# Fitting an antibody to the strands and loops of LptE

How do you grip a surface that is partly oily and partly polar? On our target, the LPS-assembly lipoprotein LptE from Pseudomonadota, aromatic and aliphatic side chains lie among charged groups and exposed backbone. A binder has to cover the former without leaving the latter short of hydrogen bonds.

Here is the target: MRRSTRSLVIVTALALGACGFHLRGDVALAPGLQRVHVSSSDTGSPLKSNIEDALRRGGATIEVNPGEGVGEVKMTGVGVTTQVASVGGNARVNEFSMVYHVDLEVSDGAGKALLEKQPIEQHRNFTFDQTQAIGTGSVQDQIRREMERDMTAAIMRRIDAIQRRLAH

And here is our starting antibody Fv: VH: QVQLVQSGAEVKKPGSSVKVSCKASGGIFFLQTISWVRQAPGQGLEWMGGIDIFFGIANYAQKFQGRVTITADESTSTAYMELSSLRSEDTAVYYCARKMQGGRNYDPFDIWGQGTMVTVSS VL: DIQMTQSPSTLSASVGDRVTITCRASQSIEDKLAWYQQKPGKAPKLLIYKSDKLESGVPSRFSGSGSGTEFTLTISSLQPDDFATYYCQQVIDVPPTFGGGTKVEIK

Modelled complex:
Amino acid sequence: MRRSTRSLVIVTALALGACGFHLRGDVALAPGLQRVHVSSSDTGSPLKSNIEDALRRGGATIEVNPGEGVGEVKMTGVGVTTQVASVGGNARVNEFSMVYHVDLEVSDGAGKALLEKQPIEQHRNFTFDQTQAIGTGSVQDQIRREMERDMTAAIMRRIDAIQRRLAH
Amino acid sequence: QVQLVQSGAEVKKPGSSVKVSCKASGGIFFLQTISWVRQAPGQGLEWMGGIDIFFGIANYAQKFQGRVTITADESTSTAYMELSSLRSEDTAVYYCARKMQGGRNYDPFDIWGQGTMVTVSS
Amino acid sequence: DIQMTQSPSTLSASVGDRVTITCRASQSIEDKLAWYQQKPGKAPKLLIYKSDKLESGVPSRFSGSGSGTEFTLTISSLQPDDFATYYCQQVIDVPPTFGGGTKVEIK
């Protein structure tokens, strides 16, 4: 009898915790960003879907099309550029700086600007020996995944800050 | 300096496919963005799509969506554009071009291939 | 898509003339405009980027101006090598669309 009662209480507490988590997620949405359309100038990268997934986890409804009553999260200028970070003493250009760039703007369902276009950048330095094959696969893939993750987080921090201001 | 050298001219029948190559030399290939631009005889320039080599992800103009595939092979420093279901209006010179480096992501094309004439006739 | 409209479509000029070519965008493109020169049988060559920045190796007689929706390419004193077709291009949004071109011919 005592073990069965304790097991029931533990299971009930875990179930309540799960329900509470879902309910809190729904309450956090700000007016004007409950229904959103996401666009990116780069339709092939995972950036758009990463932002959509993050917005869904926050309780937003992702609309396929823009329209009245639909907030806009717009990402333009999406891409990566490189700059020489240093020239090594061995006459092979050895250090590069890679810059992942997105211009972010956000508006509500009435078209009011919630965030005017702002650049968001992620930076990585890497060393390249010109005698090696281009794209030492796993290292390039890891840097790309890290920069994509960090860009998603940076964009979502801006959107979350907007939502907190609007909920006030 | 980066140079882009394209494959030779092609004559194709309607309904077939063409695959044009663009070999890059100089520079670091995976850091580049390669675009494809076509020009029908006596006409202007039309952007078809491009690929960001680092991400390995291509973008296409809506007009060509579903007919064009843009890829890259890092081991050979070569980009490819394949256009399927060819029609007579696809007769054009096809250029590859790279996005200018060192600026913001709003960069034009500073290096161009020599062009590849593709003729579609029955 | 952002439409780019060039005028004139054809321009006749003599060596030494000042030539002005206009490009209009269907919406604001800020300063995200480039100019290209193309000679028959050749690939386009970048002249101007970011509306008014001269590409390396381009003669100083070429200049660009404008922002928003209205842009100009100016050749201060036309040279024999400048008879070609000129294209503008917006690069603010995908697809990065071109103008229809302006052919500069010898008078």
């Amino acid at each position: 009898m005592r073990r069965s009662t304790r097991s029931l209480v533990i299971v009930t507490a875990l179930a309540l915790g799960a329900c509470g988590f879902h309910l809190r997620g729904d309450v956090a949405l700000a007016p004007g960003l409950q229904r959103v359309h996401v666009s990116s100038s780069d339709t092939g990268s995972p950036l758009k879907s990463n932002i959509e997934d993050a917005l869904r986890r926050g309780g937003a409804t992702i609309e396929v099309n823009p329209g009245e009553g639909v907030g806009e999260v717009k990402m333009t200028g999406v891409g990566v550029t490189t700059q020489v970070a240093s020239v090594g003493g061995n006459a092979r250009v050895n250090e590069f700086s890679m810059v992942y760039h997105v211009d972010l703007e956000v508006s509500d369902g009435a078209g009011k600007a919630l965030l005017e276009k702002q650049p968001i950048e992620q930076h990585r330095n890497f060393t390249f020996d010109q005698t090696q094959a281009i794209g030492t696969g796993s290292v390039q893939d890891q840097i790309r995944r890290e920069m994509e993750r960090d860009m998603t987080a940076a964009i979502m921090r801006r959107i979350d800050a907007i939502q907190r201001r609007l909920a006030h | 300096q980066v140079q882009l050298v394209q494959s030779g001219a092609e004559v194709k029948k309607p309904g077939s496919s063409v695959k044009v190559s663009c070999k890059a030399s100089g520079g670091i290939f995976f850091l580049q963005t390669i675009s494809w631009v076509r020009q029908a005889p006596g006409q202007g320039l039309e952007w078809m799509g491009g690929i960001d080599i680092f991400f390995g992800i291509a973008n296409y103009a809506q007009k060509f969506q579903g007919r064009v595939t843009i890829t890259a092979d890092e081991s050979t420093s070569t980009a490819y554009m394949e256009l399927s279901s060819l029609r007579s209006e696809d007769t054009a010179v096809y250029y590859c071009a790279r996005k200018m480096q060192g600026g913001r992501n709003y960069d034009p094309f500073d290096i161009w291939g020599q062009g590849t004439m593709v003729t579609v006739s029955s | 898509d952002i439409q780019m409209t060039q005028s004139p479509s054809t321009l006749s000029a003599s060596v030494g003339d000042r030539v002005t070519i206009t490009c209009r965008a269907s919406q604001s493109i800020e300063d995200k405009l480039a100019w290209y020169q193309q000679k028959p049988g050749k690939a386009p060559k970048l002249l101007i980027y970011k509306s008014d920045k001269l590409e390396s190796g381009v003669p100083s007689r070429f200049s660009g101006s404008g922002s928003g929706t209205e842009f100009t390419l100016t050749i201060s004193s036309l040279q024999p090598d400048d008879f070609a077709t000129y294209y503008c291009q917006q690069v603010i949004d995908v697809p990065p669309t071109f103008g229809g071109g302006t052919k500069v011919e010898i008078k």

Every structure and verdict that follows comes from computation, not from an experiment. H: and L: mark the antibody's heavy and light chains, numbered sequentially, and residues without a prefix belong to LptE. We compare each mutant with the parent sequence, the best design up to that point.

## H:A58R

H:A58R is predicted to boost binding greatly. In CDR-H2, the alanine only grazes G44, whereas the arginine's backbone hydrogen-bonds to D42 and to the backbone of T43. Because these bonds use the main chain, the gain probably reflects a better-seated loop more than the new charge. This mutant becomes the parent sequence.

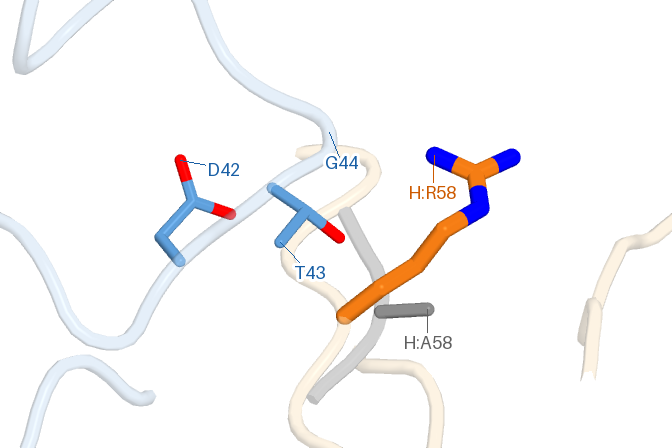
H:A58R near D42, T43 and G44, with the old binder laid onto the new pose, the old side chain gray, the new one orange and target residues blue. In every panel, a dashed line is a polar contact in that particular model; the text follows the consensus of the predictions, so the two can differ.

## H:D52Q + H:F54L

This pair is expected to enhance affinity. The glutamine keeps touching V80, though it gives up the aspartate's backbone bond there and its contact with G79. The leucine retains M98, Q140 and R144 but loses I143. Elsewhere, H:L31 reaches M98 and H:Q101 bonds to T82. We cannot divide the credit, and we carry both mutations forward.

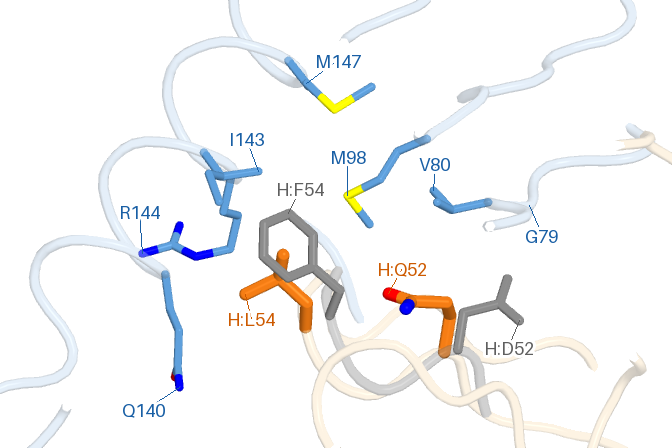
H:D52Q and H:F54L beside V80, M98, Q140 and R144.

## H:N59Y + H:N105D

Here the mutant is predicted to bind more weakly. The tyrosine keeps a hydrogen bond to the V78 backbone but drops the one to S41. In CDR-H3, the aspartate loses the asparagine's hold on H101. Either loss could matter, and the parent sequence stays.

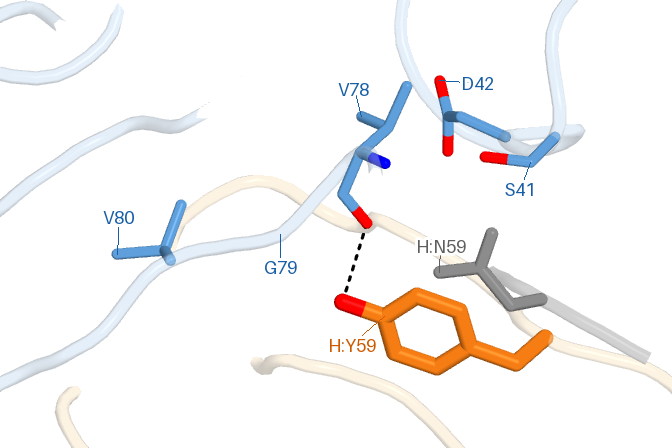
H:N59Y with S41, D42 and V78.

## H:L31V + H:K99G

These mutations leave predicted affinity about the same. In CDR-H1, valine still covers T82, F96 and M98, and its backbone bonds to T82. Glycine removes a lysine that only brushes the target, while H:Q101 and H:G103 lose their T82 bonds. Gains and losses may cancel, and we keep neither mutation.

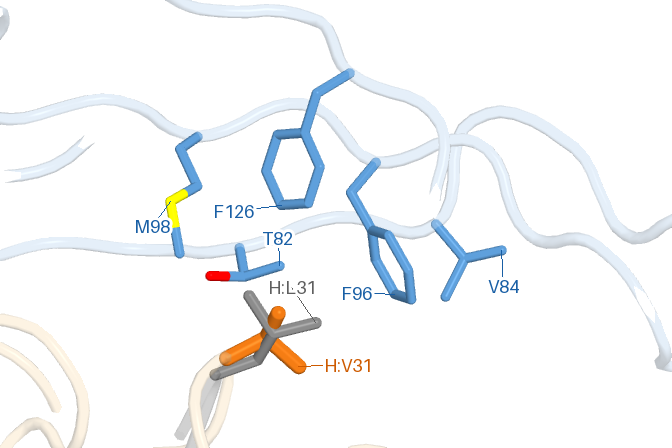
H:L31V against T82, F96 and M98.

## L:E55Q

By the score, L:E55Q is on a par with the parent sequence. Neither residue at this CDR-L2 position makes lasting contact with LptE, so removing the charge probably has little to act on. We leave it behind.

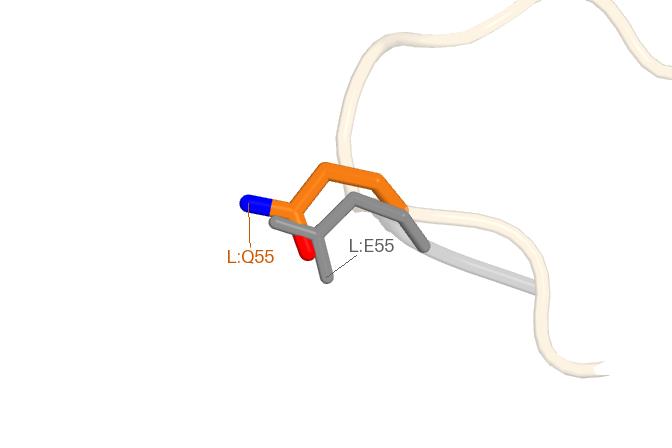
L:E55Q, with no target residue close enough to draw.

## H:L31K + H:F55Y

This combination is expected to reduce affinity sharply, and the complex can no longer be modelled reliably. In the parent sequence, H:L31 lies against T82, F96 and M98, while H:F55 nestles among V80, M98, Y100 and the helix carrying R144. Burying a charge or a hydroxyl in such places could be costly, but that is inference.

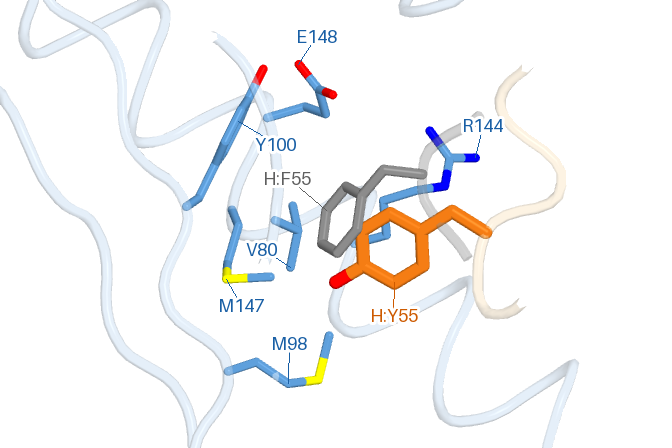
H:F55Y with V80, M98, Y100 and R144.

## H:G56A + H:Q101N

The pair is inferior by the score. Alanine, like glycine, merely skims D42, G44 and S45. The shorter asparagine loses the glutamine's hydrogen bond to T82, and the backbone pairing of H:G103 with T82 goes too. A looser CDR-H3 is one plausible explanation.

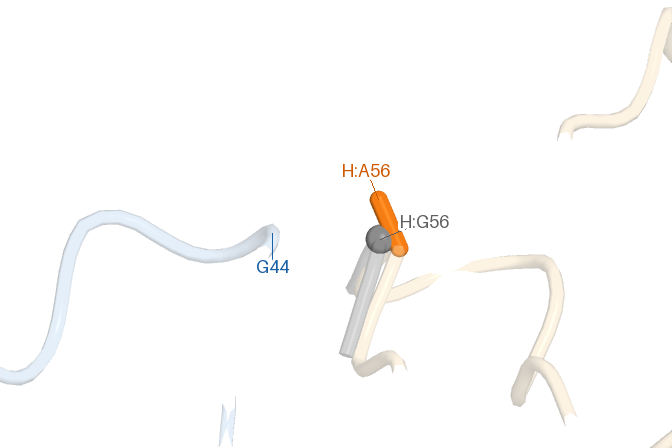
H:G56A next to G44.

## H:I57V + H:G102S

Together these are predicted to diminish binding. Isoleucine spans D42, V78, G79 and Y100, but valine, one carbon smaller, misses G79 and Y100. The serine trades glycine's backbone pairing with T82 for a backbone bond to Q83. Both the hydrophobic fit and the strand pairing may suffer.

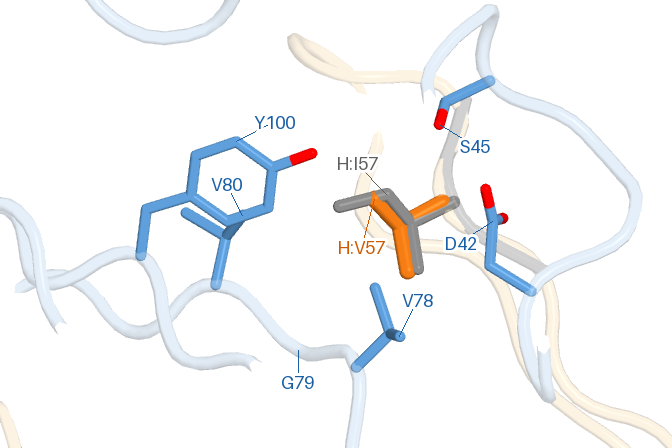
H:I57V among D42, V78, G79 and Y100.

## H:I57H + H:Q101K

Predicted affinity falls steeply with this mutant, and the pose shifts. Histidine hydrogen-bonds to D42 and E148 but abandons V78, G79 and Y100, while lysine loses the T82 bond. H:Q52 also leaves V80. Notice that the new polar contacts apparently fail to pay for the lost packing.

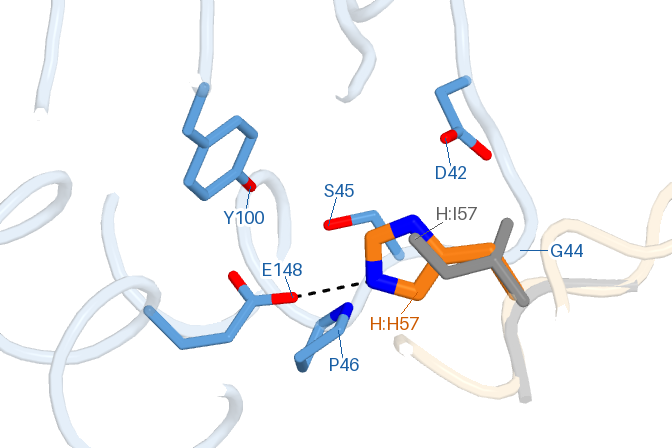
H:I57H near D42, Y100 and E148, with the old binder laid onto the new pose.

## H:L54S + H:I57V

This mutant is predicted to bind far more weakly, again in a shifted pose. Serine bonds to R144 through its backbone but gives up the leucine's packing against M98, Q140 and R144. Valine again misses G79 and Y100. Shrinking both side chains likely leaves CDR-H2 with too little nonpolar surface.

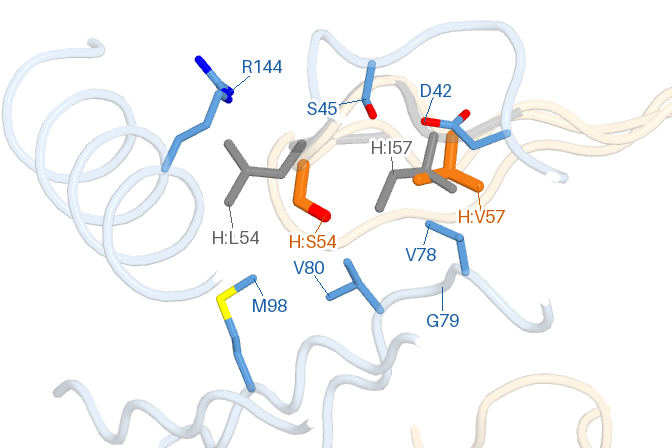
H:L54S and H:I57V with V78, G79, M98 and R144.

## H:F55L + H:P108V

These two are predicted to boost binding. Leucine holds V80, Y100 and R144 while releasing M98, M147 and E148. H:108, in CDR-H3, has no stable target contact as either residue. Meanwhile H:F30 gains F126, and H:K99 bonds to T81 and the V80 backbone, although H:G103 and H:N105 lose contacts. The benefit may be indirect and could come from either mutation. Both enter the parent sequence.

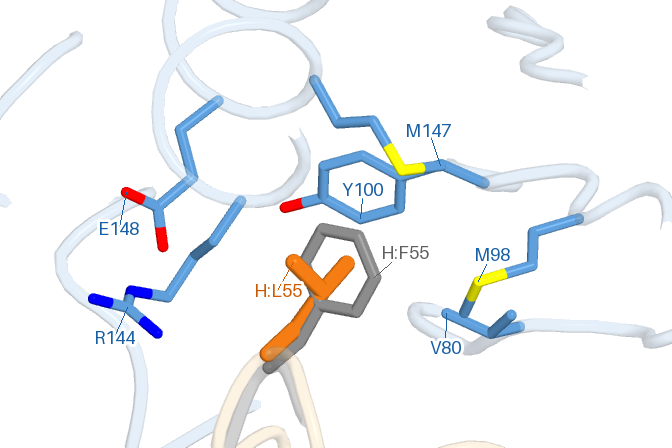
H:F55L amid V80, Y100, R144 and M147.

## H:N59K + H:G103F

Against the new parent sequence, this pair is expected to reduce affinity. Lysine keeps the V78 backbone bond but, like tyrosine earlier, loses S41. The phenylalanine ring finds only a glancing contact with T81, and H:K99 loses its bonds. The added bulk seems to buy nothing.

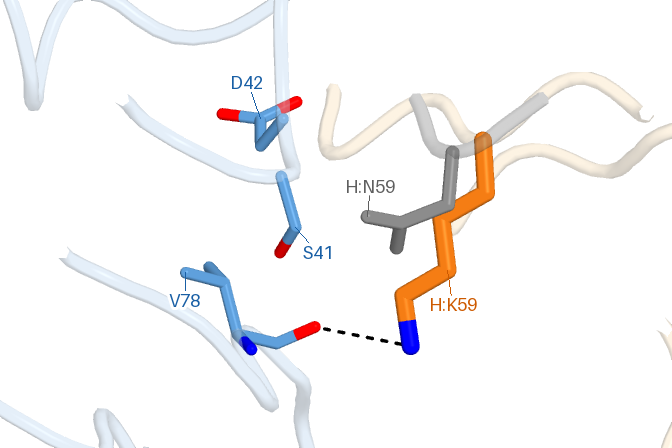
H:N59K beside S41, D42 and V78.

## H:R58V

Predicted binding is essentially unchanged by H:R58V. Valine preserves the backbone bonds to D42 and T43 and the contact with G44. This single mutation suggests that the position needs no positive charge. With no gain, arginine stays.

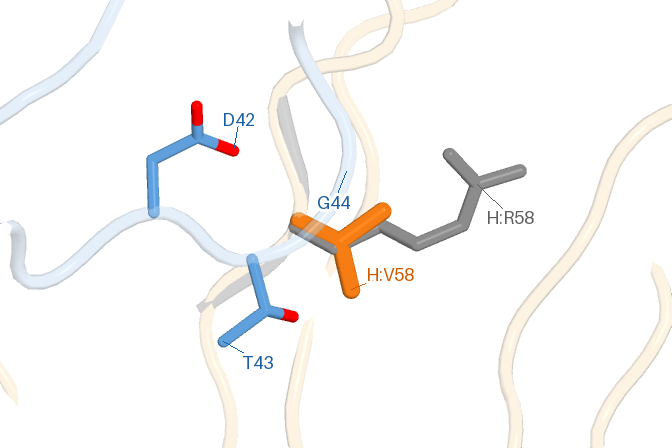
H:R58V along D42, T43 and G44.

## H:I57A + H:K99Y

This mutant is far inferior by the score and yields no trustworthy pose. Alanine removes most of the side chain that spans V78, G79 and Y100. Tyrosine replaces the amine that bonds to V80 and T81 with a bulky ring. Either could unseat the antibody.

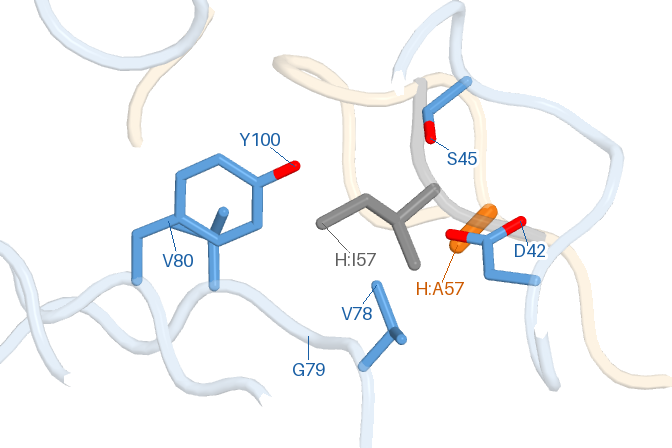
H:I57A with D42, V78, G79 and Y100.

## H:R58N + H:Q101L

We see weaker predicted binding for this pair. Asparagine keeps the backbone bond to D42 but loses T43 and G44, and H:N59 lets go of S41. Leucine gains contact with V84, while H:K99 loses T81. A poorer seat on the target loop would fit, though the leucine may contribute.

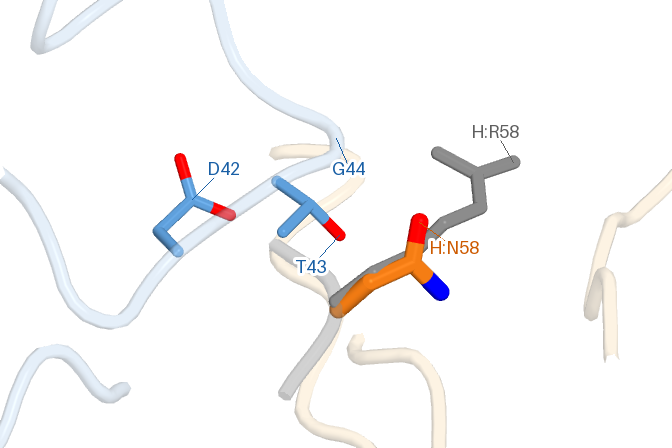
H:R58N near D42, T43 and G44.

## H:F30N + H:K99Y

The expected affinity drops dramatically, and the placement becomes too uncertain to read. In the parent sequence, H:F30 rests on F126, F128 and Q140, a largely aromatic patch that asparagine should cover poorly. However, both mutants carrying H:K99Y lack a dependable pose, so we cannot single out H:F30N.

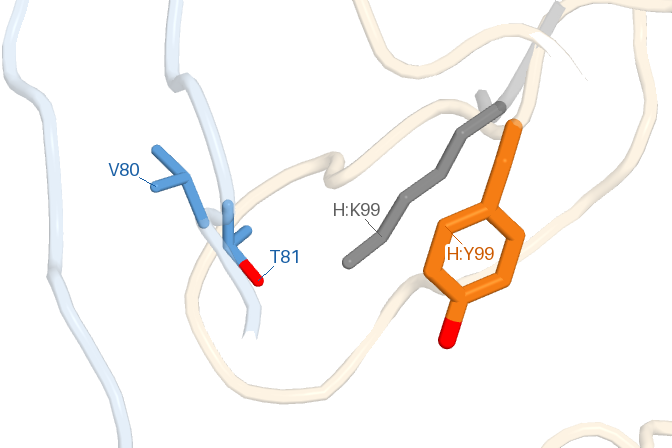
H:K99Y by V80 and T81, with the mutant laid onto the earlier design's pose.

## H:F30G + H:I57V

This mutant is predicted to bind more weakly. Glycine forfeits F126 and F128. Valine picks up V80 but loses G79 and Y100, and the hydrogen bonds from H:K99 disappear. Reduced hydrophobic coverage is a likely cause, and the parent sequence stands.

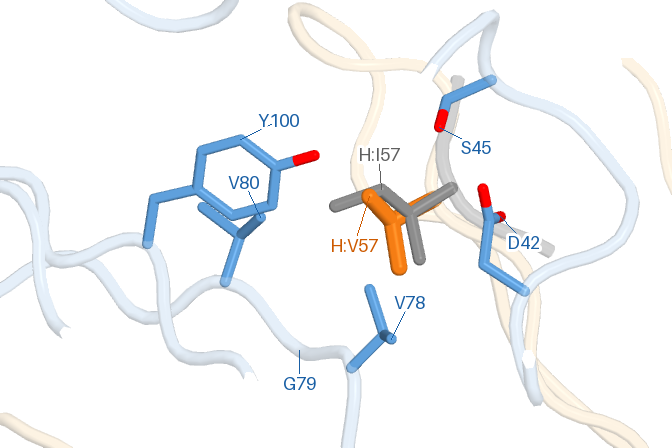
H:I57V with V78, G79, V80 and Y100.

## What LptE asks of a binder

Our best design carries H:D52Q + H:F54L + H:F55L + H:A58R + H:P108V. It has a confidently modelled interface and is predicted to bind far more tightly than the start.

Its sequence is: VH: QVQLVQSGAEVKKPGSSVKVSCKASGGIFFLQTISWVRQAPGQGLEWMGGIQILLGIRNYAQKFQGRVTITADESTSTAYMELSSLRSEDTAVYYCARKMQGGRNYDVFDIWGQGTMVTVSS VL: DIQMTQSPSTLSASVGDRVTITCRASQSIEDKLAWYQQKPGKAPKLLIYKSDKLESGVPSRFSGSGSGTEFTLTISSLQPDDFATYYCQQVIDVPPTFGGGTKVEIK

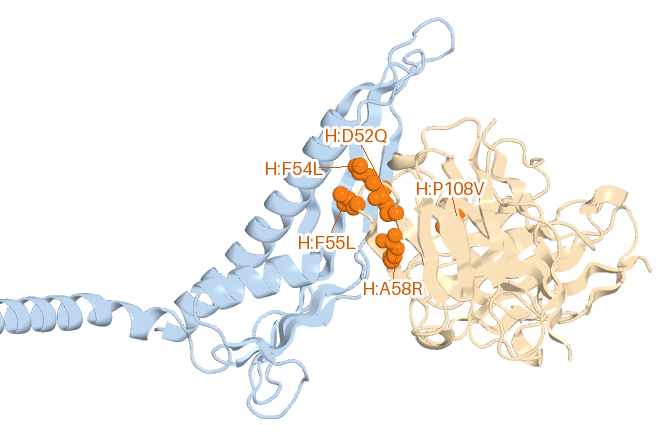
The whole final complex, with the target pale blue, the binder pale orange and side chains that differ from the start as orange spheres.

The predictions favor a heavy-chain grip built on nonpolar side chains. H:I28, H:F30 and H:L31 cover the patch formed by F96, M98, F126 and F128. Leucines suffice at H:54 and H:55, between the strands and the helix, and H:Q52 rests on V80. At H:57, isoleucine reaches V78, G79 and Y100, and every mutant that replaces it fares worse, though always alongside another mutation.

Around that core, the models favor hydrogen bonds, many involving backbone. H:58 pairs with the D42–G44 loop, with arginine or valine serving about equally. Asparagine at H:59 bridges S41 and V78, glycine at H:102 pairs with T82, and H:K99 bonds to V80 and T81, although an earlier parent sequence tolerates glycine there together with H:L31V.

What should we avoid? Mostly on the evidence of paired mutations, the predictions disfavor polar or tiny residues in the hydrophobic core, long or bulky replacements at H:59, tyrosine at H:99, and changes that loosen the backbone pairing with the D42–G44 loop.